A phenylalanine on one of the target's helices lay at the heart of this site, with binder side chains gathered around it, a tryptophan beside it and charged residues along the rim. The target was a DUF4327 domain-containing protein from Cyanobacteriota, and the binder was a 78-residue minibinder. All structures and binding outcomes described here were computed, not measured.

The target sequence, possibly one domain of the protein: MAKTTTAAPLALHPMAKFQRQVTSLVESDVIKPTDKLWKIAFLFRDSWEHWKQELEEFEFSMQDPISDLLAVESWEEEL

The starting binder: NANSLSRKNKSPTERGIERVVAFALKALRILEGLSPRGRRRRAERYIAKLRRARIGQSAEVKEVIDFSILHLQIEANQ

Predicted complex (target, then binder):
């Protein structure tokens, strides 16, 4: 299910920006890739409800490891 | 109650995780607006509520609660 219109692949998908932010946090040792996704909520605070909804639309669970998020290679592959 | 029919049929554990996270984030936001002494007093109340809610929860919900308490304690000492 496309949450975005059929945007060109060159446009940065919002989830790609989120993924990059989480990658940066892992690279800075703020969180570990083995941590569960719910831990990210404490780092995103006011924006967490938005990202939680996005994650759920991409079929992520709060119990999934952060590494699952980081492993996604393309957010628009199914378009 | 087949999971294949709806993504919205979350397990009790997942619902518990979400409830605790939502509570903790609201609590942390309130603490940010208080004086240092006010933060400590209010945090004690939130922590006590979480400790009561912890009773009977699954191991992972308990982990989320404990993590939330840690963050509340950190914020209380700012």
């Amino acid at each position: 299910m496309a949450k975005t219109t059929t945007a060109a692949p060159l446009a940065l998908h919002p989830m790609a920006k989120f993924q990059r932010q989480v990658t940066s946090l892992v690279e800075s040792d703020v969180i570990k890739p083995t941590d569960k996704l719910w831990k990210i909520a404490f780092l995103f605070r006011d924006s967490w409800e938005h990202w939680k909804q996005e994650l759920e639309e991409f079929e992520f669970s709060m119990q999934d490891p952060i590494s699952d998020l980081l492993a996604v290679e393309s957010w628009e592959e199914e378009l | 109650n087949a999971n294949s029919l709806s993504r919205k049929n979350k397990s009790p554990t997942e619902r518990g995780i979400e409830r605790v996270v939502a509570f903790a984030l609201k609590a942390l936001r309130i603490l940010e607006g208080l004086s240092p002494r006010g933060r400590r007093r209010r945090a004690e109340r939130y922590i006590a509520k979480l400790r009561r809610a912890r009773i009977g929860q699954s191991a992972e919900v308990k982990e989320v609660i404990d993590f939330s308490i840690l963050h509340l304690q950190i914020e209380a000492n700012q």

That phenylalanine, the target's F42, met A24, L25 and L28 from the binder's first helix and F67, S68 and H71 from its third. The tryptophan, W38, lay against the binder's I17, E63, V64 and F67. At the rim, the binder's K10, R29, E32 and E60 formed salt bridges with the target's E56, D46, R45 and K36, respectively. Each mutant was made from the best design so far.

The first mutant was E14F/S68L. The binder's E14, in the first helix, had rested against the target's S61 and hydrogen-bonded to it, while S68 had touched the target's F42. Computed binding went down sharply. The mutant could not be placed reliably on the target, so its contacts were unknown. A lost hydrogen bond or crowding by either larger side chain might have been responsible.

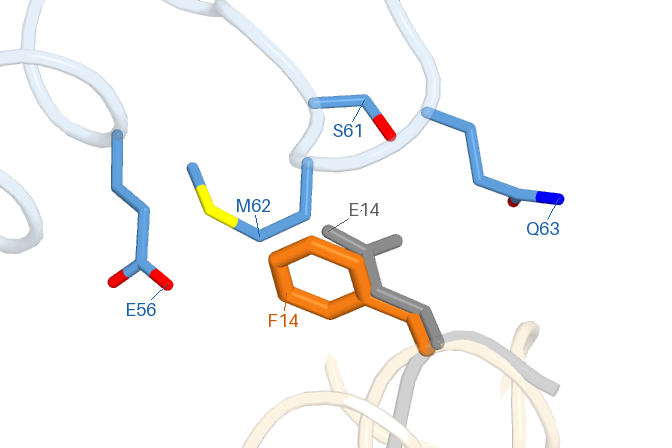
E14F, with the mutant laid onto the earlier design's pose, showing the old side chain in gray, the new one in orange and the target's E56, S61, M62 and Q63 in blue. Here and below, any dashes link polar atoms that lie close in one sampled model; the discussion ignores those that don't recur across predictions.

Next came V20I/F67Y. In the binder's first helix, V20 had made no lasting contact with the target, whereas F67 had lain against the target's W38, K39 and F42. The modelled interface improved, and both edits were carried forward. I20 still had no regular partner, and Y67 kept the same neighbours. Tyrosine preserved the aromatic ring and added a hydroxyl, which may have suited a partly polar spot beside a lysine, but this mutant could not separate the two edits.

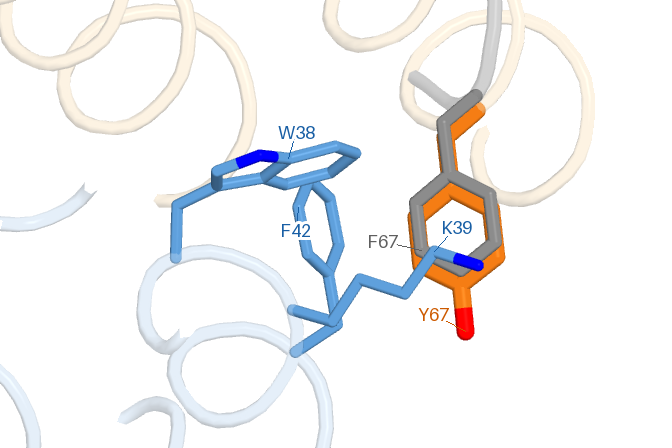
F67Y beside the target's W38, K39 and F42.

E32R reversed the charge of a first-helix glutamate that had formed a salt bridge with the target's R45. The edit was predicted to weaken binding and was dropped. The new arginine paired with the target's D46 but also sat near the positive R45, so the new bridge apparently did not repay the loss of the old one.

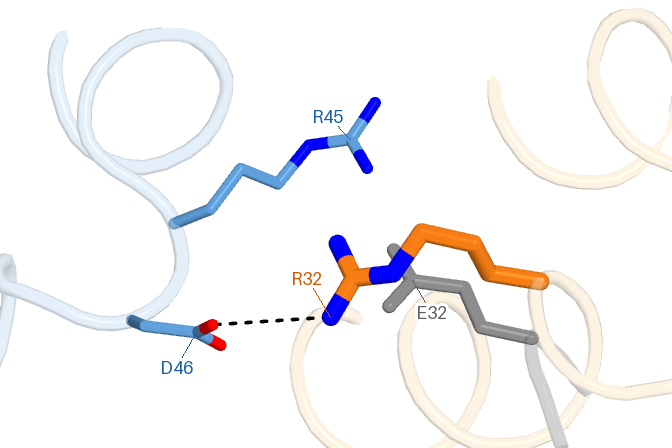
E32R with the target's R45 and D46.

E14R/L25I changed two first-helix residues. E14 had hydrogen-bonded to the target's S61 and the backbone of M62, and L25 had nestled among the target's A41, F42, R45 and W48. The result was a predicted loss. R14 only grazed the target's S61 and Q63, while I25 kept the leucine's partners. Elsewhere, the binder's V21 reached the target's W38 and W48, its E32 came near the target's like-charged D46, and its E60 lost a hydrogen bond to W38. Losing the hydrogen bonds of E14 was a plausible cause, though the edits were not separated.

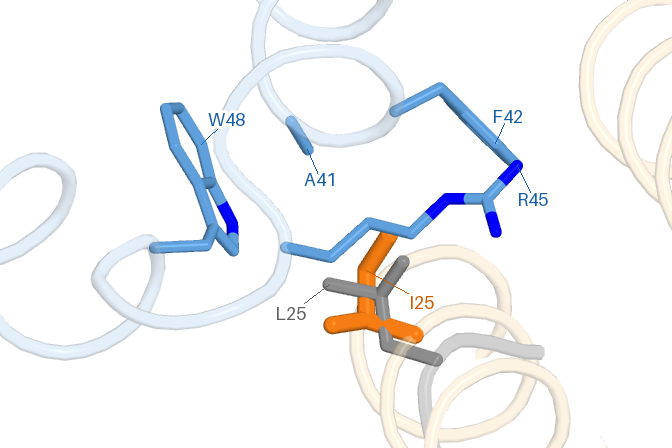
L25I among the target's A41, F42, R45 and W48.

K26I replaced a first-helix lysine that had no persistent contact with the target. Predicted affinity rose greatly, and this became the best design so far. The isoleucine did not engage the target either, so contacts did not explain the gain. A hydrophobic side chain here may have steadied the binder's own fold, just beside L25.

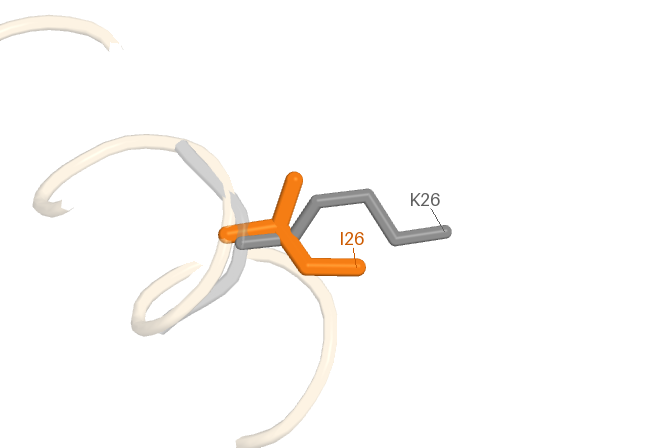
K26I, with no target residue close enough to draw.

R19K exchanged one positive residue for another in the same helix, where the arginine had held no steady partner on the target. The modelled interface deteriorated markedly. Lysine found no partner either, leaving the cause unclear, although arginine's longer reach and richer hydrogen bonding might have mattered within the binder.

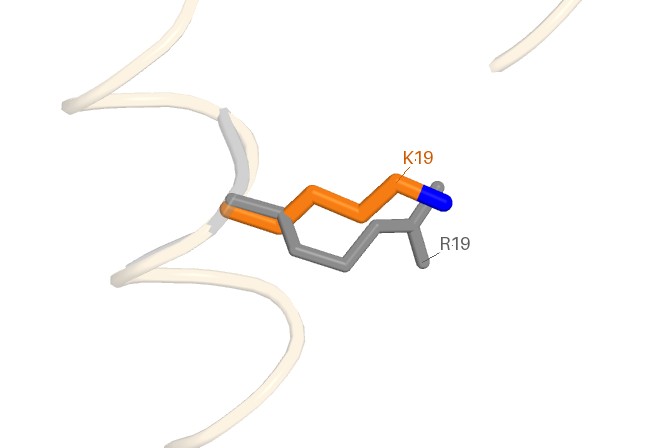
R19K, with no target residue within drawing range.

E32R was then tried with I26 in place, again removing the glutamate that bridged to the target's R45. This time the predicted loss was large. As before, R32 paired with the target's D46 while lying close to R45, which suggested that this position needed to complement the target's arginine more than its aspartate.

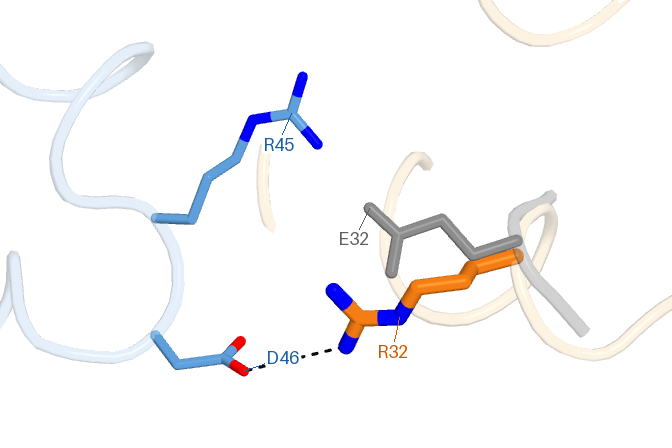
E32R next to the target's R45 and D46.

S58D put a negative charge in a binder loop, at a serine with no regular target contact. Computed binding was essentially unchanged, and the serine stayed. The aspartate also made no lasting contact, and the loop probably left its charge comfortably in water.

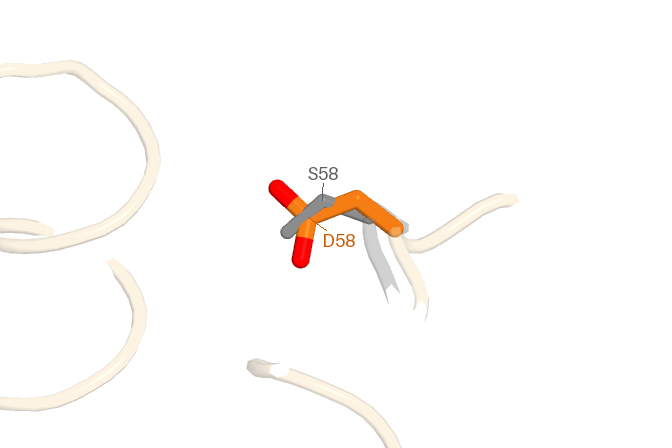
S58D, with no target residue near enough to show.

G33M added a side chain at a first-helix glycine that had not engaged the target. Predicted affinity fell steeply. Methionine gained no steady contact, so the interface offered no direct explanation. The binder's fold may have needed glycine's small size or backbone freedom at this point.

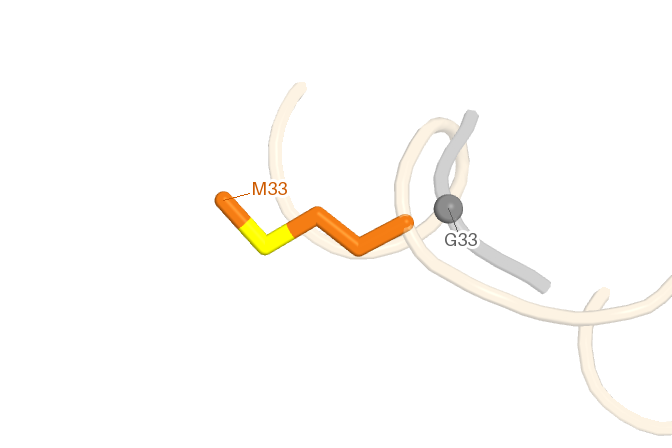
G33M, with no target residue close enough to appear.

E32R/H71N combined the charge reversal with an edit in the third helix. E32 had paired with the target's R45, and H71 had leaned on the target's F42. Computed binding went down a long way. R32 bridged to the target's D46, and N71 still touched F42. Since E32R alone had caused a large loss, the missing bridge to R45 could have accounted for this result, leaving the asparagine's effect unknown.

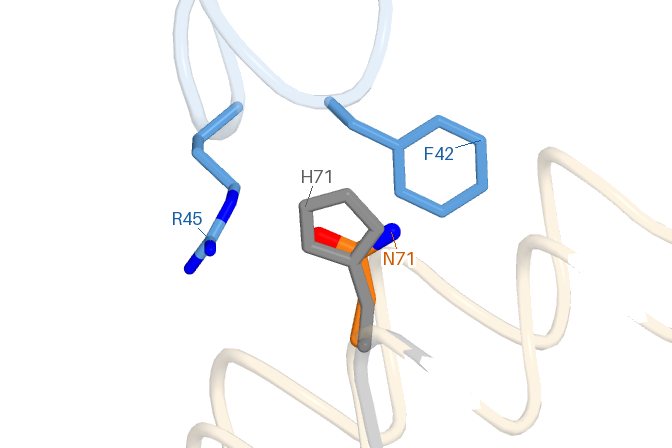
H71N with the target's F42 and R45.

A48S sat in the binder's second helix, where the alanine had no stable contact with the target. The modelled interface held about level, and the edit was not kept. Serine likewise stayed out of the interface, and its small hydroxyl seemed easy to accommodate.

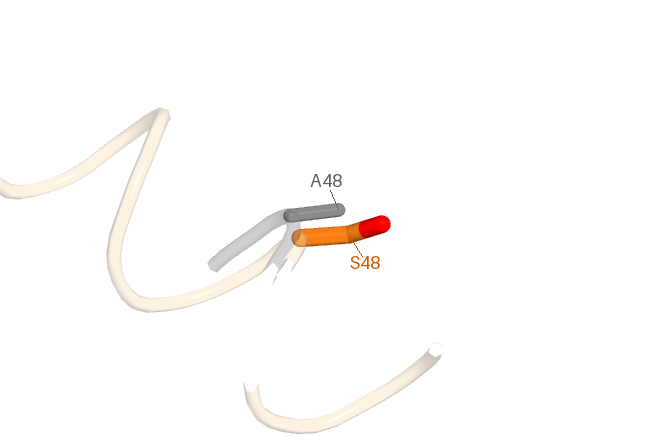
A48S, with no target residue in drawing distance.

L25I was then made alone. In the best design so far, this leucine touched the target's A41, F42 and W48. Predicted affinity hardly moved, and leucine was retained. I25 kept A41 and F42 but traded W48 for the target's R45. The binder's E18 gained a salt bridge to the target's K52, its R29 settled against R45, and its E32 approached the target's negative D46. The patch apparently accepted either aliphatic shape, which pointed to E14R as the likelier cause of the earlier E14R/L25I loss.

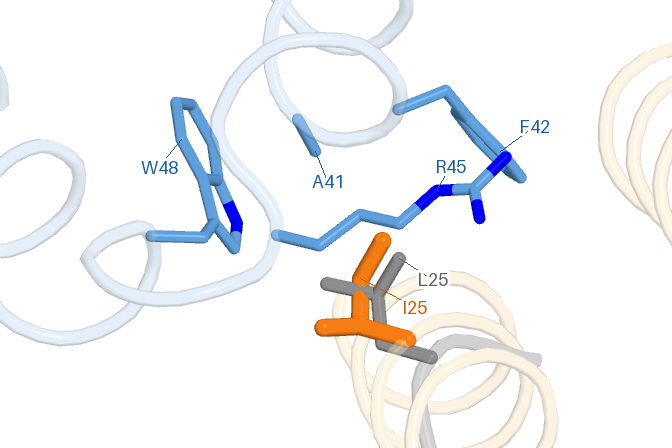
L25I beside the target's A41, F42, R45 and W48.

E14K replaced the glutamate that hydrogen-bonded to the target's S61. It was predicted to weaken binding severely. The lysine merely brushed the target's S61 and Q63, much as arginine had. Phenylalanine, arginine and lysine had now all appeared here in losing mutants, and none could accept a hydrogen bond from serine as a carboxylate could, which offered a likely common reason.

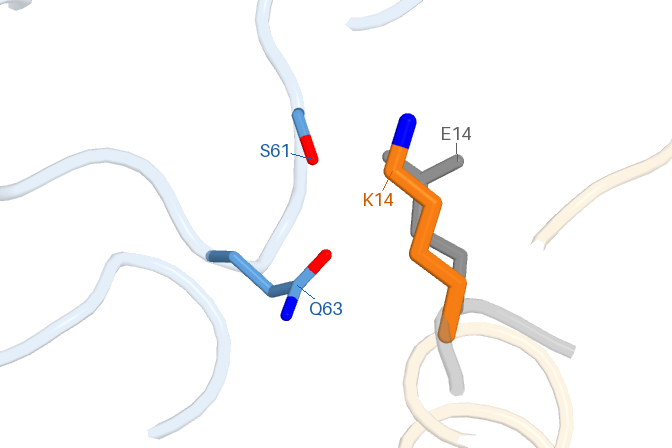
E14K near the target's S61 and Q63.

I17F put an aromatic ring where a first-helix isoleucine had fitted against the target's W38 and Q63. The modelled interface deteriorated badly. No dependable binding arrangement emerged, so there were no new contacts to inspect. The rigid ring was probably too bulky for the space beside the tryptophan.

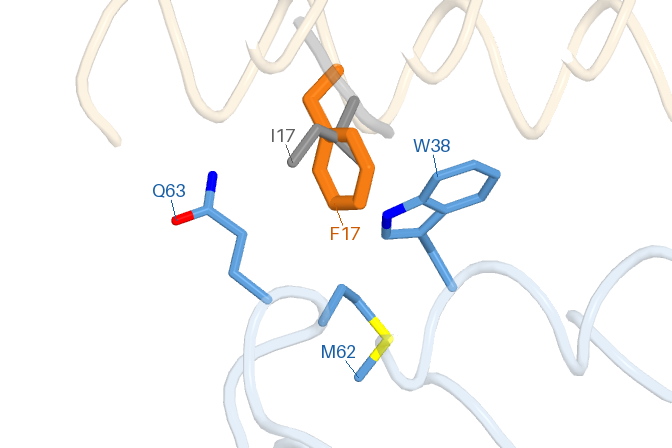
I17F with the target's W38, M62 and Q63.

In E44A/H71N, the second-helix glutamate had lacked a steady target partner, while the histidine had touched the target's F42. Computed binding went down. A44 remained out of contact, and N71 still met F42. Asparagine may have covered that aromatic ring less well than histidine, but H71N was never tested alone, and removing E44 could have affected the binder itself.

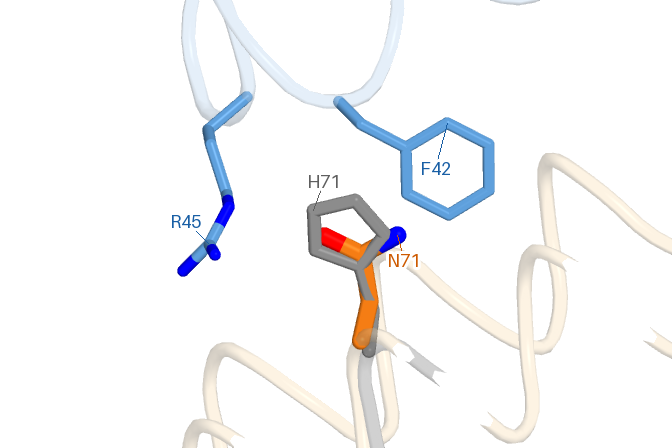
H71N alongside the target's F42 and R45.

E60K reversed a charge in the third helix, where the glutamate had hydrogen-bonded to the target's Q63. A large predicted loss followed. Lysine also bonded to Q63, so that contact did not explain it. A positive charge may have been unwelcome near the target's K36, which had paired with E60 in the starting design.

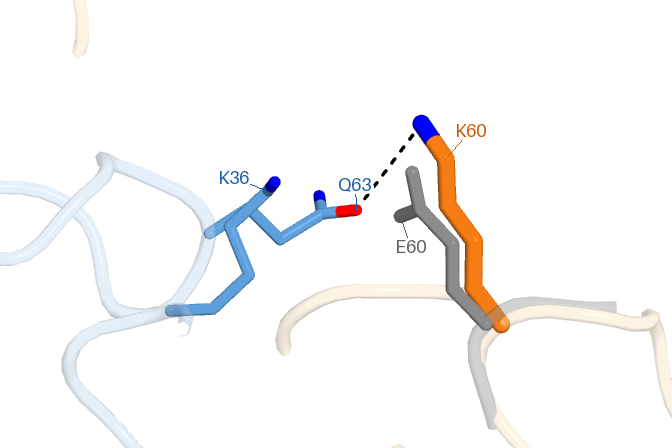
E60K with the target's K36 and Q63.

Y67F removed the hydroxyl from the tyrosine lying against the target's W38, K39 and F42, restoring the starting residue. Predicted affinity fell sharply, and tyrosine stayed. Phenylalanine touched the same residues, so the contacts did not reveal why, though the hydroxyl may have suited the polar edge of the patch. By isolating this position, the mutant supported a role for F67Y in the earlier gain, while the contribution of V20I remained unknown.

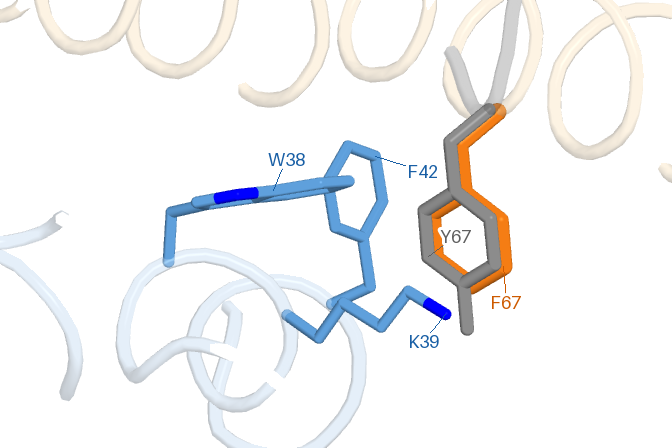
Y67F against the target's W38, K39 and F42.

E18R changed a first-helix glutamate that had sat near the target's E56, another negative residue. Computed binding went down heavily. R18 formed a salt bridge with E56 but came close to the target's positive K52, and the binder's K10 lost both its own bridge to E56 and its proximity to K52. The arginine seemed to have displaced an existing partner while exchanging one repulsion for another.

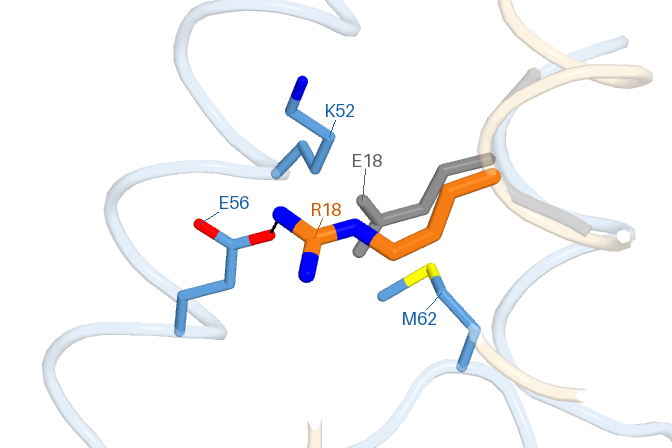
E18R with the target's K52, E56 and M62.

The best design overall carried V20I/K26I/F67Y, with a confidently modelled interface and a large predicted gain over the start.

Its sequence was: NANSLSRKNKSPTERGIERIVAFALIALRILEGLSPRGRRRRAERYIAKLRRARIGQSAEVKEVIDYSILHLQIEANQ

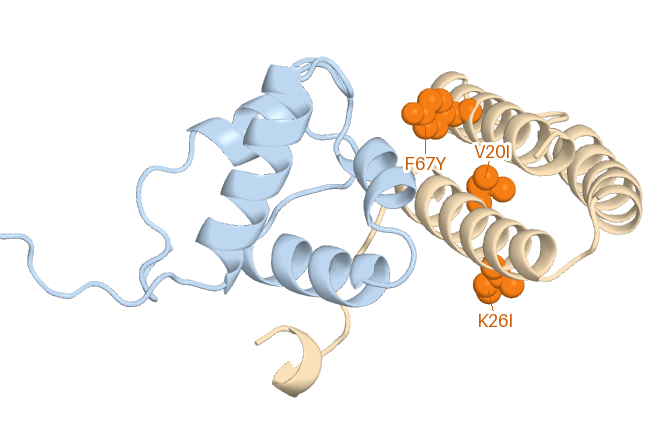
The whole final complex, with the target in pale blue, the binder in pale orange and the side chains that differ from the start as orange spheres.

The predictions favored a binder that covered the target's W38 and F42 with two helices. On the binder, that meant tyrosine over phenylalanine at 67, isoleucine over an aromatic ring at 17, and either leucine or isoleucine at 25. A24, L28, E63, V64, S68 and H71 completed the cover, though none was tested alone. Away from direct contact, the predictions preferred isoleucine at 26, arginine at 19 and glycine at 33, perhaps for the sake of the fold.

Around the rim, they favored keeping the binder's glutamates: E14 for the target's S61, E32 for its R45, E60 near its Q63 and K36, and E18 near its K52 and E56. The binder's K10 and R29 supplied bridges to the target's E56 and D46. The clearest thing to avoid was turning those glutamates positive, since every mutant that did so brought a predicted loss, even when it made a new salt bridge.